# Nanobody design against a DUF4352 domain-containing protein

The target was a DUF4352 domain-containing protein from an Anaerolineae bacterium.

Target sequence: MFPIKKLRLFLFIILSYITACSSASDPTAVPATAIPTILPTATATRVPPTPSSSNDPILWDDLQVTMDQVEITQEYVTEFGPTRNPPEGKKFLWVRIRLQNTGQVEMNVPDFTHFSVLYAATEIKPIYGHRNGYTDYTTLGSPIFPEQEVDGWLRFDIPAAAELRELLFVFLPESVQVGSSFSSPNYPYAEDKPTYVWDLE

Starting nanobody, numbered sequentially along the chain: QVQLQESGGGLVQAGGSLRLSCAASGSSLSDYEAGWYRQAPGKEREFVAAIDIGYDTDYADSVKGRFTISRDNAKNTVYLQMNSLKPEDTAVYYCAVTRARANSPKYWGQGTQVTVSS

Predicted structure:
Amino acid sequence: MFPIKKLRLFLFIILSYITACSSASDPTAVPATAIPTILPTATATRVPPTPSSSNDPILWDDLQVTMDQVEITQEYVTEFGPTRNPPEGKKFLWVRIRLQNTGQVEMNVPDFTHFSVLYAATEIKPIYGHRNGYTDYTTLGSPIFPEQEVDGWLRFDIPAAAELRELLFVFLPESVQVGSSFSSPNYPYAEDKPTYVWDLE
Amino acid sequence: QVQLQESGGGLVQAGGSLRLSCAASGSSLSDYEAGWYRQAPGKEREFVAAIDIGYDTDYADSVKGRFTISRDNAKNTVYLQMNSLKPEDTAVYYCAVTRARANSPKYWGQGTQVTVSS
């Protein structure tokens, strides 16, 4: 009953009884259904950032970032070739990003690896894919001049069963991505770095 | 503007190998998708192979397992390695590129002849 996209806070309720009446009952028996399966232990009062809606811009420094379109496809057509199909058990998610330099100096296009999709806390990174008639995000060139706006599409291979309401689109402009494993149980919610999140629905 | 020059064609016996090169000038190919097409006498131009900027490849069924497309962005060049050549591979081979952007035109080379004798 809880949409994963709207609620990141896992509530954890455990009830235990110990009877003082010399206990014909076994208070240590806990039905498997009474324990939430795998929840992180809450060690802080932090909550995930509230997702922005589609078309709601965010501002990182002087770069305005807008996620304004989402598409799901079972296949796509490239300019040169036959139809491409997703890996087994997957489907294609496409997300359009608009970048506008609202500042007075040139800015770089954020590398596509600063974006991800979360599906049940699993991070899915973008992968190259160019549909005929669409601009691929990875071809956007730096710099972005003052007042300039550019846009492009990111491809994600998501589980075939995933629904948009189960997904979050995440931008971590200051994340460390080069050379090392990027996995973190607190990703994307690290308090010491900017984190921007959108609902995909 | 992108200018393309194919090279590496020629005469080869069946079962032999050739490597075609497509050198680009005028722009870097780093944000271009590239492909090879061929046209035999009296036939329509047909798709052979393609490679995108993410290095994913596509092949016509008639060449899968025998041909390999590759790219070297530092050399601004696309390659087609052709192995186990057959007489039906005889054609003029054309390189083509397009940017991975909406409404980008496709640029063509002038072609290189490949002739496979039995």

Every structure and binding outcome here was computed rather than measured.

## 1. Candidate E33F

The substitution E33F replaced a CDR1 glutamate that lay against target F80 and H130 and hydrogen-bonded to target Y128 and H130. Predicted affinity fell sharply, and the starting design remained the current lead. No reliable complex emerged. Phenylalanine could not supply the carboxylate's hydrogen bonds, and its ring may have crowded the target's aromatic residues.

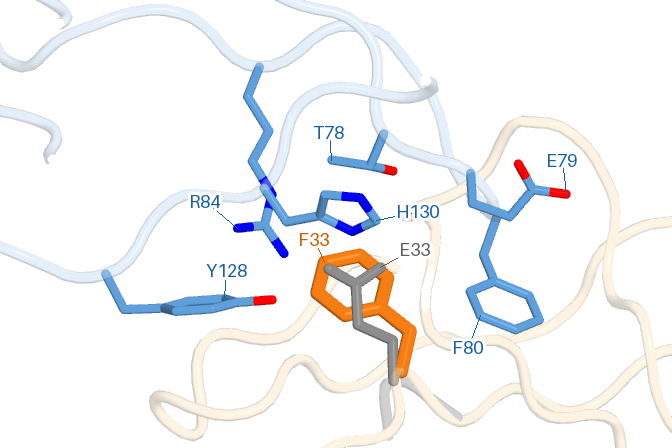
E33F laid onto the earlier pose near target F80, Y128 and H130, with the old side chain gray, the new one orange and target residues blue. The close-ups each come from a single predicted structure, whose polar contacts are dashed; the text counts only contacts that most of the models share.

## 2. Candidate A102S

A102S added a hydroxyl to a CDR3 alanine that rested on target G133 and Y134, its backbone hydrogen-bonded to target Y134 and T135. The candidate was far less likely to bind, by the model, and was dropped. Its placement was uncertain, but such closely paired backbones may have left room for little more than a methyl group.

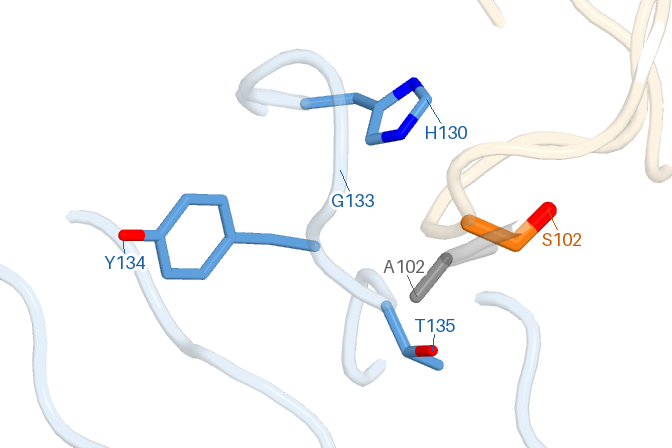
A102S superimposed on the earlier pose beside target G133, Y134 and T135.

## 3. Candidate A100S

In CDR3, A100S altered a residue that contacted target H130 and shared a backbone hydrogen bond with target D136. The substitution was computed to be strongly unfavorable, so alanine stayed. The model settled on no convincing binding mode. Possibly the hydroxyl was costly to bury, since a polar group needs a partner to replace the water it sheds.

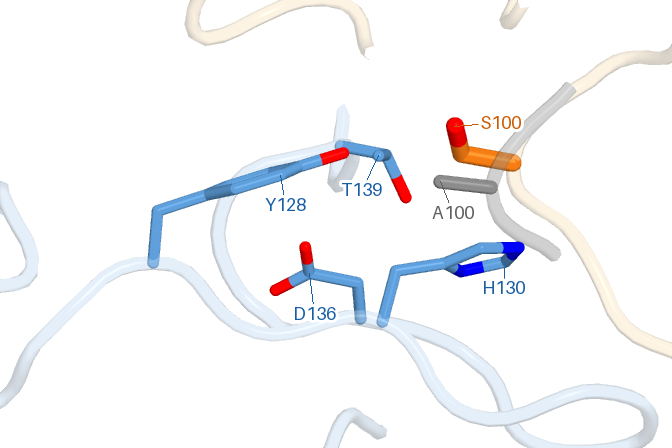
A100S with target Y128, H130, D136 and T139.

## 4. Candidate T57L

T57L put leucine in place of a CDR2 threonine that only grazed target R84. Predicted affinity fell, leaving the current lead in place. Leucine made similarly faint contact, while binder D56 gained a salt bridge to target R155. These contacts did not explain the decline.

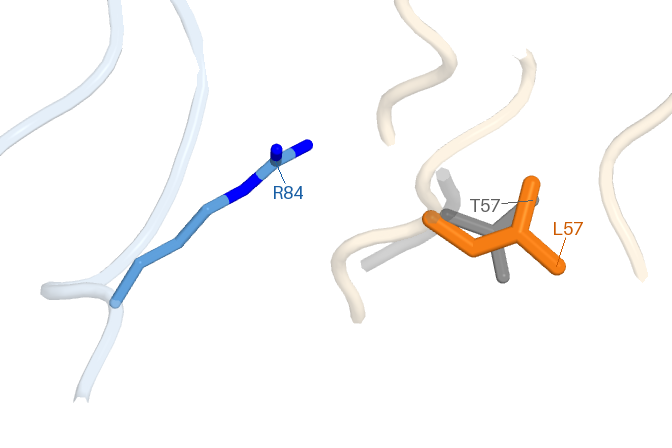
T57L next to target R84.

## 5. Candidate G35D, D58G

G35D changed a CDR1 glycine that brushed target F80, and D58G removed a CDR2 side chain that lay on target P82 and formed a salt bridge with target R84. The result was expected to be a much weaker binder, and neither substitution was kept. No dependable pose was found. Losing the salt bridge or placing a charge beside a nonpolar ring could each have been responsible.

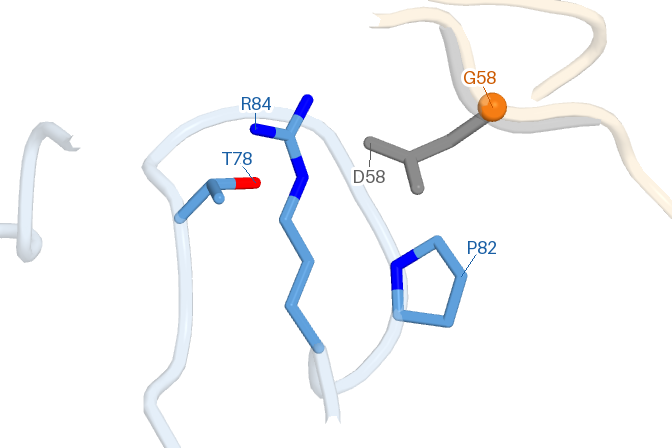
D58G laid onto the earlier pose near target T78, P82 and R84.

## 6. Candidate D31Y, R99Q

This candidate combined D31Y in CDR1 with R99Q in CDR3. The aspartate had rested against target T139, while the arginine had scarcely reached target H130. Predicted affinity dropped steeply, and the pair was discarded. The nanobody could not be placed with confidence, and the modest original contacts offered no clear explanation.

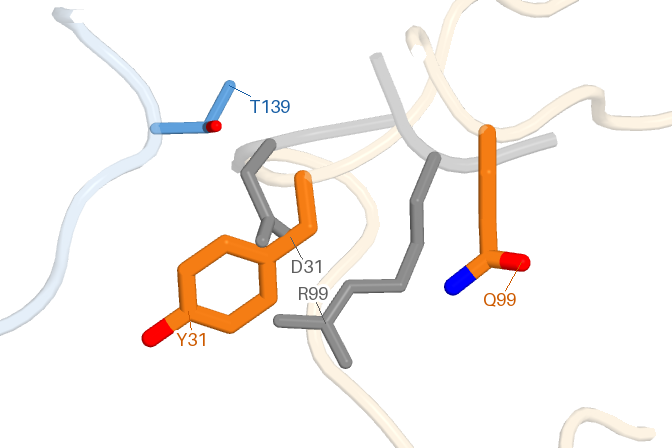
D31Y and R99Q superimposed on the earlier pose with target T139.

## 7. Candidate I53L, A100P

I53L reshaped a CDR2 side chain lying on target Y128. A100P replaced the CDR3 alanine that touched target H130 and bonded to the backbone of target D136. Together they were computed to be favorable, and this candidate became the current lead.

Leucine still met target Y128. Proline preserved the alanine's interactions and added packing against target D136 and T139. Its ring may have supplied nonpolar surface and stiffened the loop, although its contribution could not be separated from that of leucine.

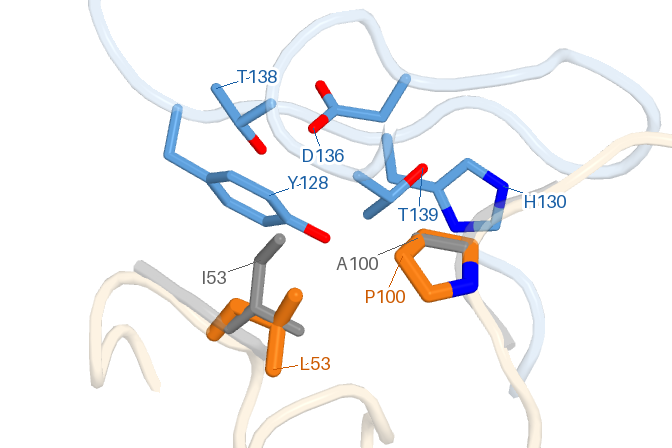
A100P and I53L among target Y128, H130, D136 and T139.

## 8. Candidate R101V

R101V exchanged a CDR3 arginine that contacted target T135 and hydrogen-bonded to the backbone of target T139. Predicted affinity rose, and valine joined L53 and P100 in the current lead.

Valine sat against target T139, and binder P100 gained contact with target Y128, while binder E33 lost its hydrogen bond to target H130. A compact side chain may have let the loop settle without the cost of immobilizing a long, flexible arginine.

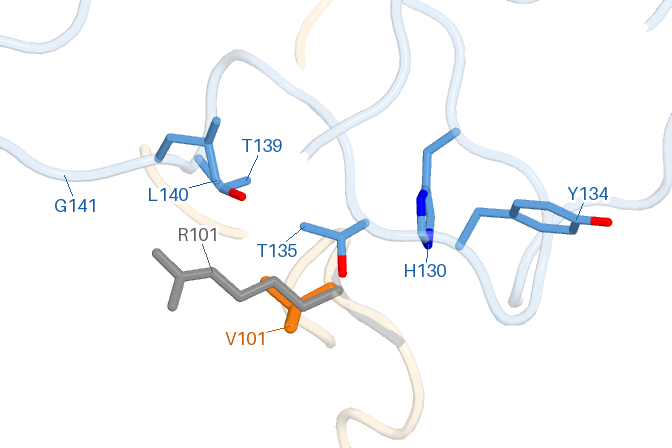
R101V near target H130, T135 and T139.

## 9. Candidate G35L, D52H

G35L enlarged the CDR1 glycine at the edge of target F80. D52H replaced a CDR2 aspartate that formed a salt bridge with target R84 and leaned on target Y128. By the model, binding became far less likely, so the current lead stood. No trustworthy complex was obtained. Histidine would have forfeited the charge pairing, and leucine may have lacked room.

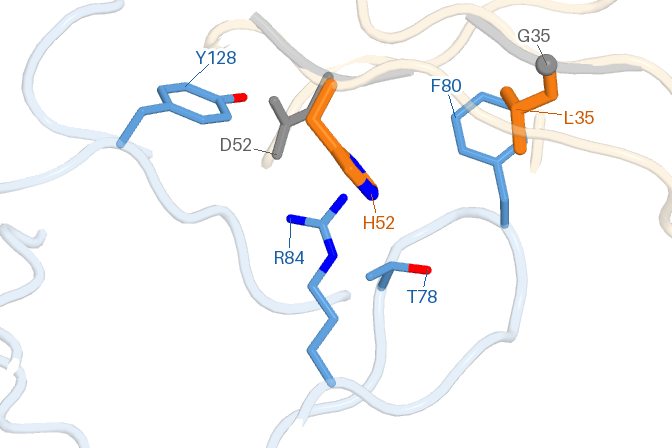
D52H and G35L laid onto the earlier pose beside target F80, R84 and Y128.

## 10. Candidate V101I, K106N

Both V101I and K106N fell in CDR3. The valine had contacted target T139, and the lysine had lain along target F80 while hydrogen-bonding to the backbone of target E79. This candidate was expected to be a weaker binder and was set aside.

Isoleucine merely skimmed target H130, Y134, T135 and T139, and asparagine hardly reached target E79. Binder E33 regained its hydrogen bond to target H130, but looser contact at either substituted position may have outweighed it.

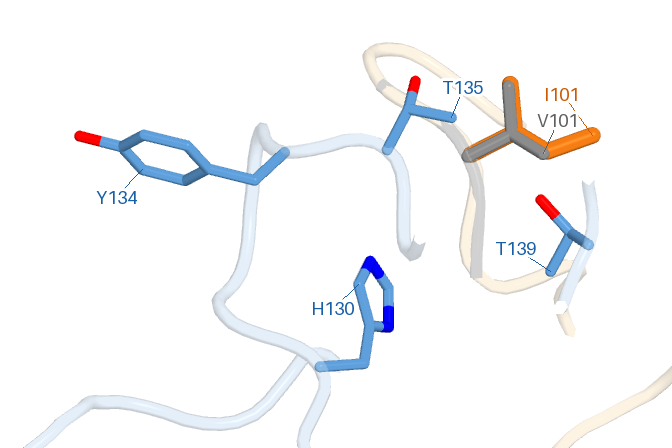
V101I with target H130, Y134, T135 and T139.

## 11. Candidate D58R, V101A

D58R reversed the charge of the CDR2 residue that touched target P82 and paired with target R84, while V101A trimmed the CDR3 valine on target T139. The combination was computed to be highly unfavorable and was not carried forward. Its pose remained unresolved. Repulsion between the arginines was a plausible cause, though reduced packing by alanine could also have mattered.

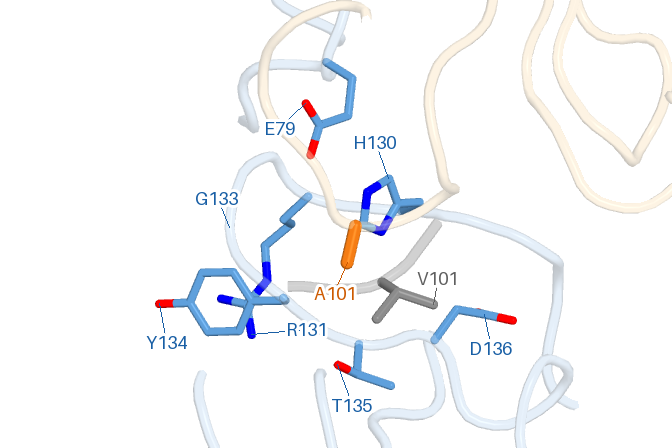
V101A superimposed on the earlier pose near target H130, Y134 and T135.

## 12. Candidate E33V, D56E

E33V replaced the CDR1 glutamate nestled among target F80, Y128 and H130 and hydrogen-bonded to that tyrosine. D56E lengthened a CDR2 aspartate in marginal contact with target R84 and R155. A large fall in predicted affinity left the current lead unchanged. The model found no reliable arrangement. As with E33F, loss of the carboxylate was a likely cause, but D56E was not tested alone.

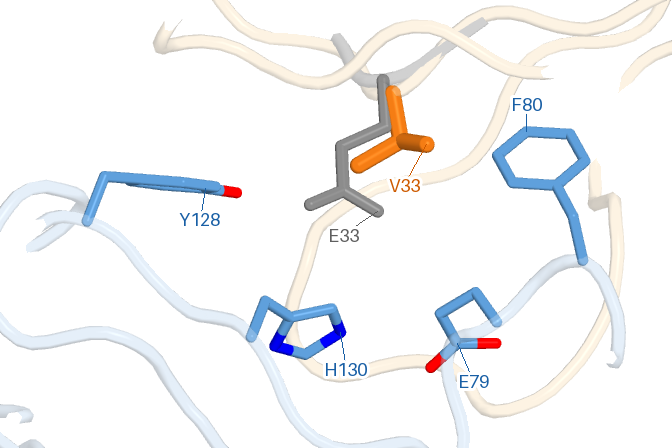
E33V laid onto the earlier pose among target F80, Y128 and H130.

## 13. Candidate D58E, A96R

D58E extended the CDR2 acid that met target P82 and R84, and A96R replaced a CDR3 alanine just within reach of target F80. Predicted affinity was essentially unchanged, and the current lead was retained.

Glutamate kept the packing on target P82 and the salt bridge to target R84. Arginine lay against target F80 and formed a salt bridge and a hydrogen bond with target E79, but binder K106 lost its hold on those same residues. One basic side chain had apparently taken over from another.

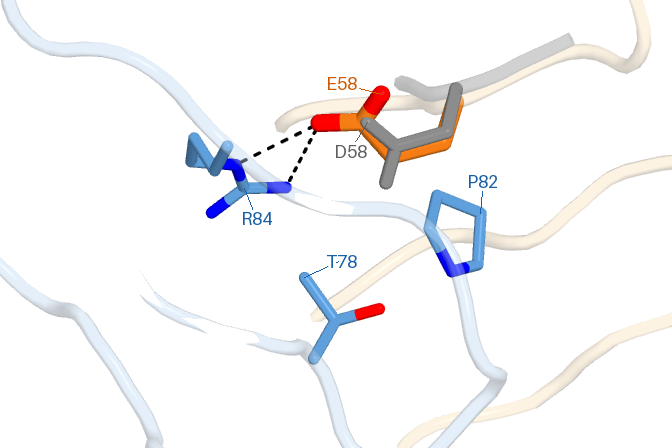
D58E beside target T78, P82 and R84.

## 14. Candidate E33D, T98V

E33D shortened the CDR1 acid that contacted target F80, Y128 and H130. T98V swapped a hydroxyl for a methyl group on a CDR3 residue touching target E79 and F80. Expected to be a stronger binder, this candidate took over as the current lead.

Aspartate no longer rested on target H130 but kept the other contacts, including the hydrogen bond to target Y128. Valine had the same partners as threonine. A less flexible acid or a more nonpolar surface beside target F80 may have helped, but neither substitution was isolated.

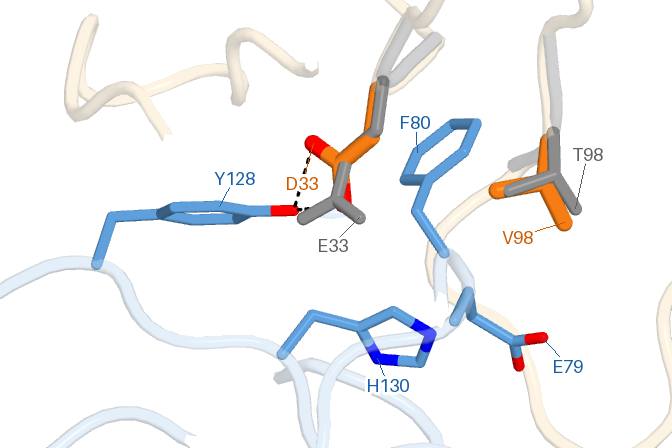
E33D and T98V with target E79, F80, Y128 and H130.

## 15. Candidate L53Q, G54P

L53Q and G54P changed neighbors in CDR2, where leucine had lain against target Y128 and glycine had only brushed it. The model rated this candidate less likely to bind, and it was not adopted. Both new residues packed against the tyrosine, so the contacts alone did not account for the result. Glutamine may have suited the ring less well, or proline may have strained the turn.

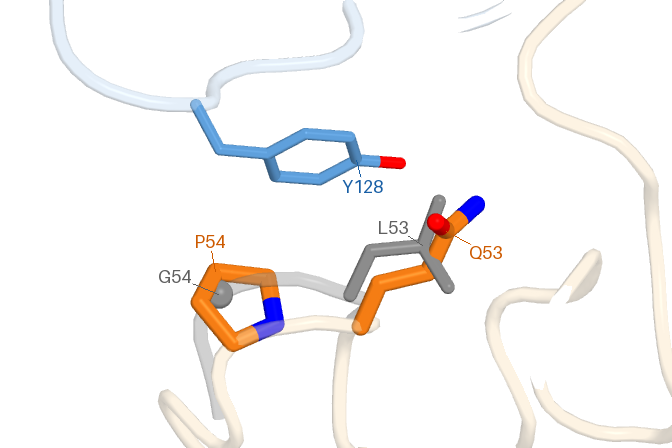
L53Q and G54P next to target Y128.

## 16. Candidate D52A, A102M

D52A removed the CDR2 carboxylate that paired with target R84 beside target Y128. A102M enlarged the CDR3 alanine that sat on target Y134 and bonded through its backbone to target Y134 and T135. Predicted affinity fell heavily, and both substitutions were dropped. No credible pose resulted. A lost salt bridge, crowding at binder position 102, or both would have fitted the earlier results.

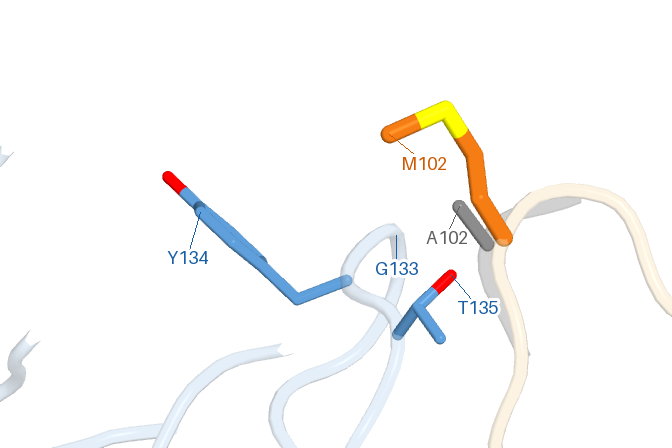
A102M near target G133, Y134 and T135.

## The best design

The best design was candidate 14, which carried E33D, I53L, T98V, A100P and R101V. It was expected to be a much stronger binder than the starting nanobody, and its interface was modelled with confidence.

Final sequence: QVQLQESGGGLVQAGGSLRLSCAASGSSLSDYDAGWYRQAPGKEREFVAAIDLGYDTDYADSVKGRFTISRDNAKNTVYLQMNSLKPEDTAVYYCAVVRPVANSPKYWGQGTQVTVSS

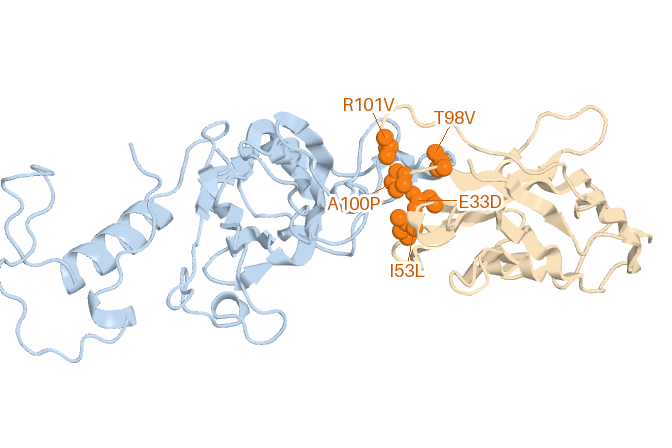
The whole final complex, with the target pale blue, the binder pale orange and side chains differing from the start as orange spheres.

## What the predictions favored

Around target F80 and Y128, the predictions favored an acid at binder position 33 that hydrogen-bonded to the tyrosine, accompanied by nonpolar L53 and V98. Binder Y37, F47 and A50 also lined target F80 but were never varied, and the long, basic K106 reached target E79 and F80. Target R84 was best matched by acids at binder positions 52 and 58, with glutamate apparently tolerated at 58.

Along target Y134 to T139, the model preferred compact, nonpolar CDR3 residues: proline at 100, valine at 101 and alanine at 102, with backbone hydrogen bonds anchoring the loop.

The predictions argued against removing the acids at binder positions 33, 52 or 58, placing serine at 100, or enlarging A102. Replacing binder G35 or G54 and shortening K106 also accompanied losses, although that evidence, like the evidence at 52 and 58, came only from paired substitutions.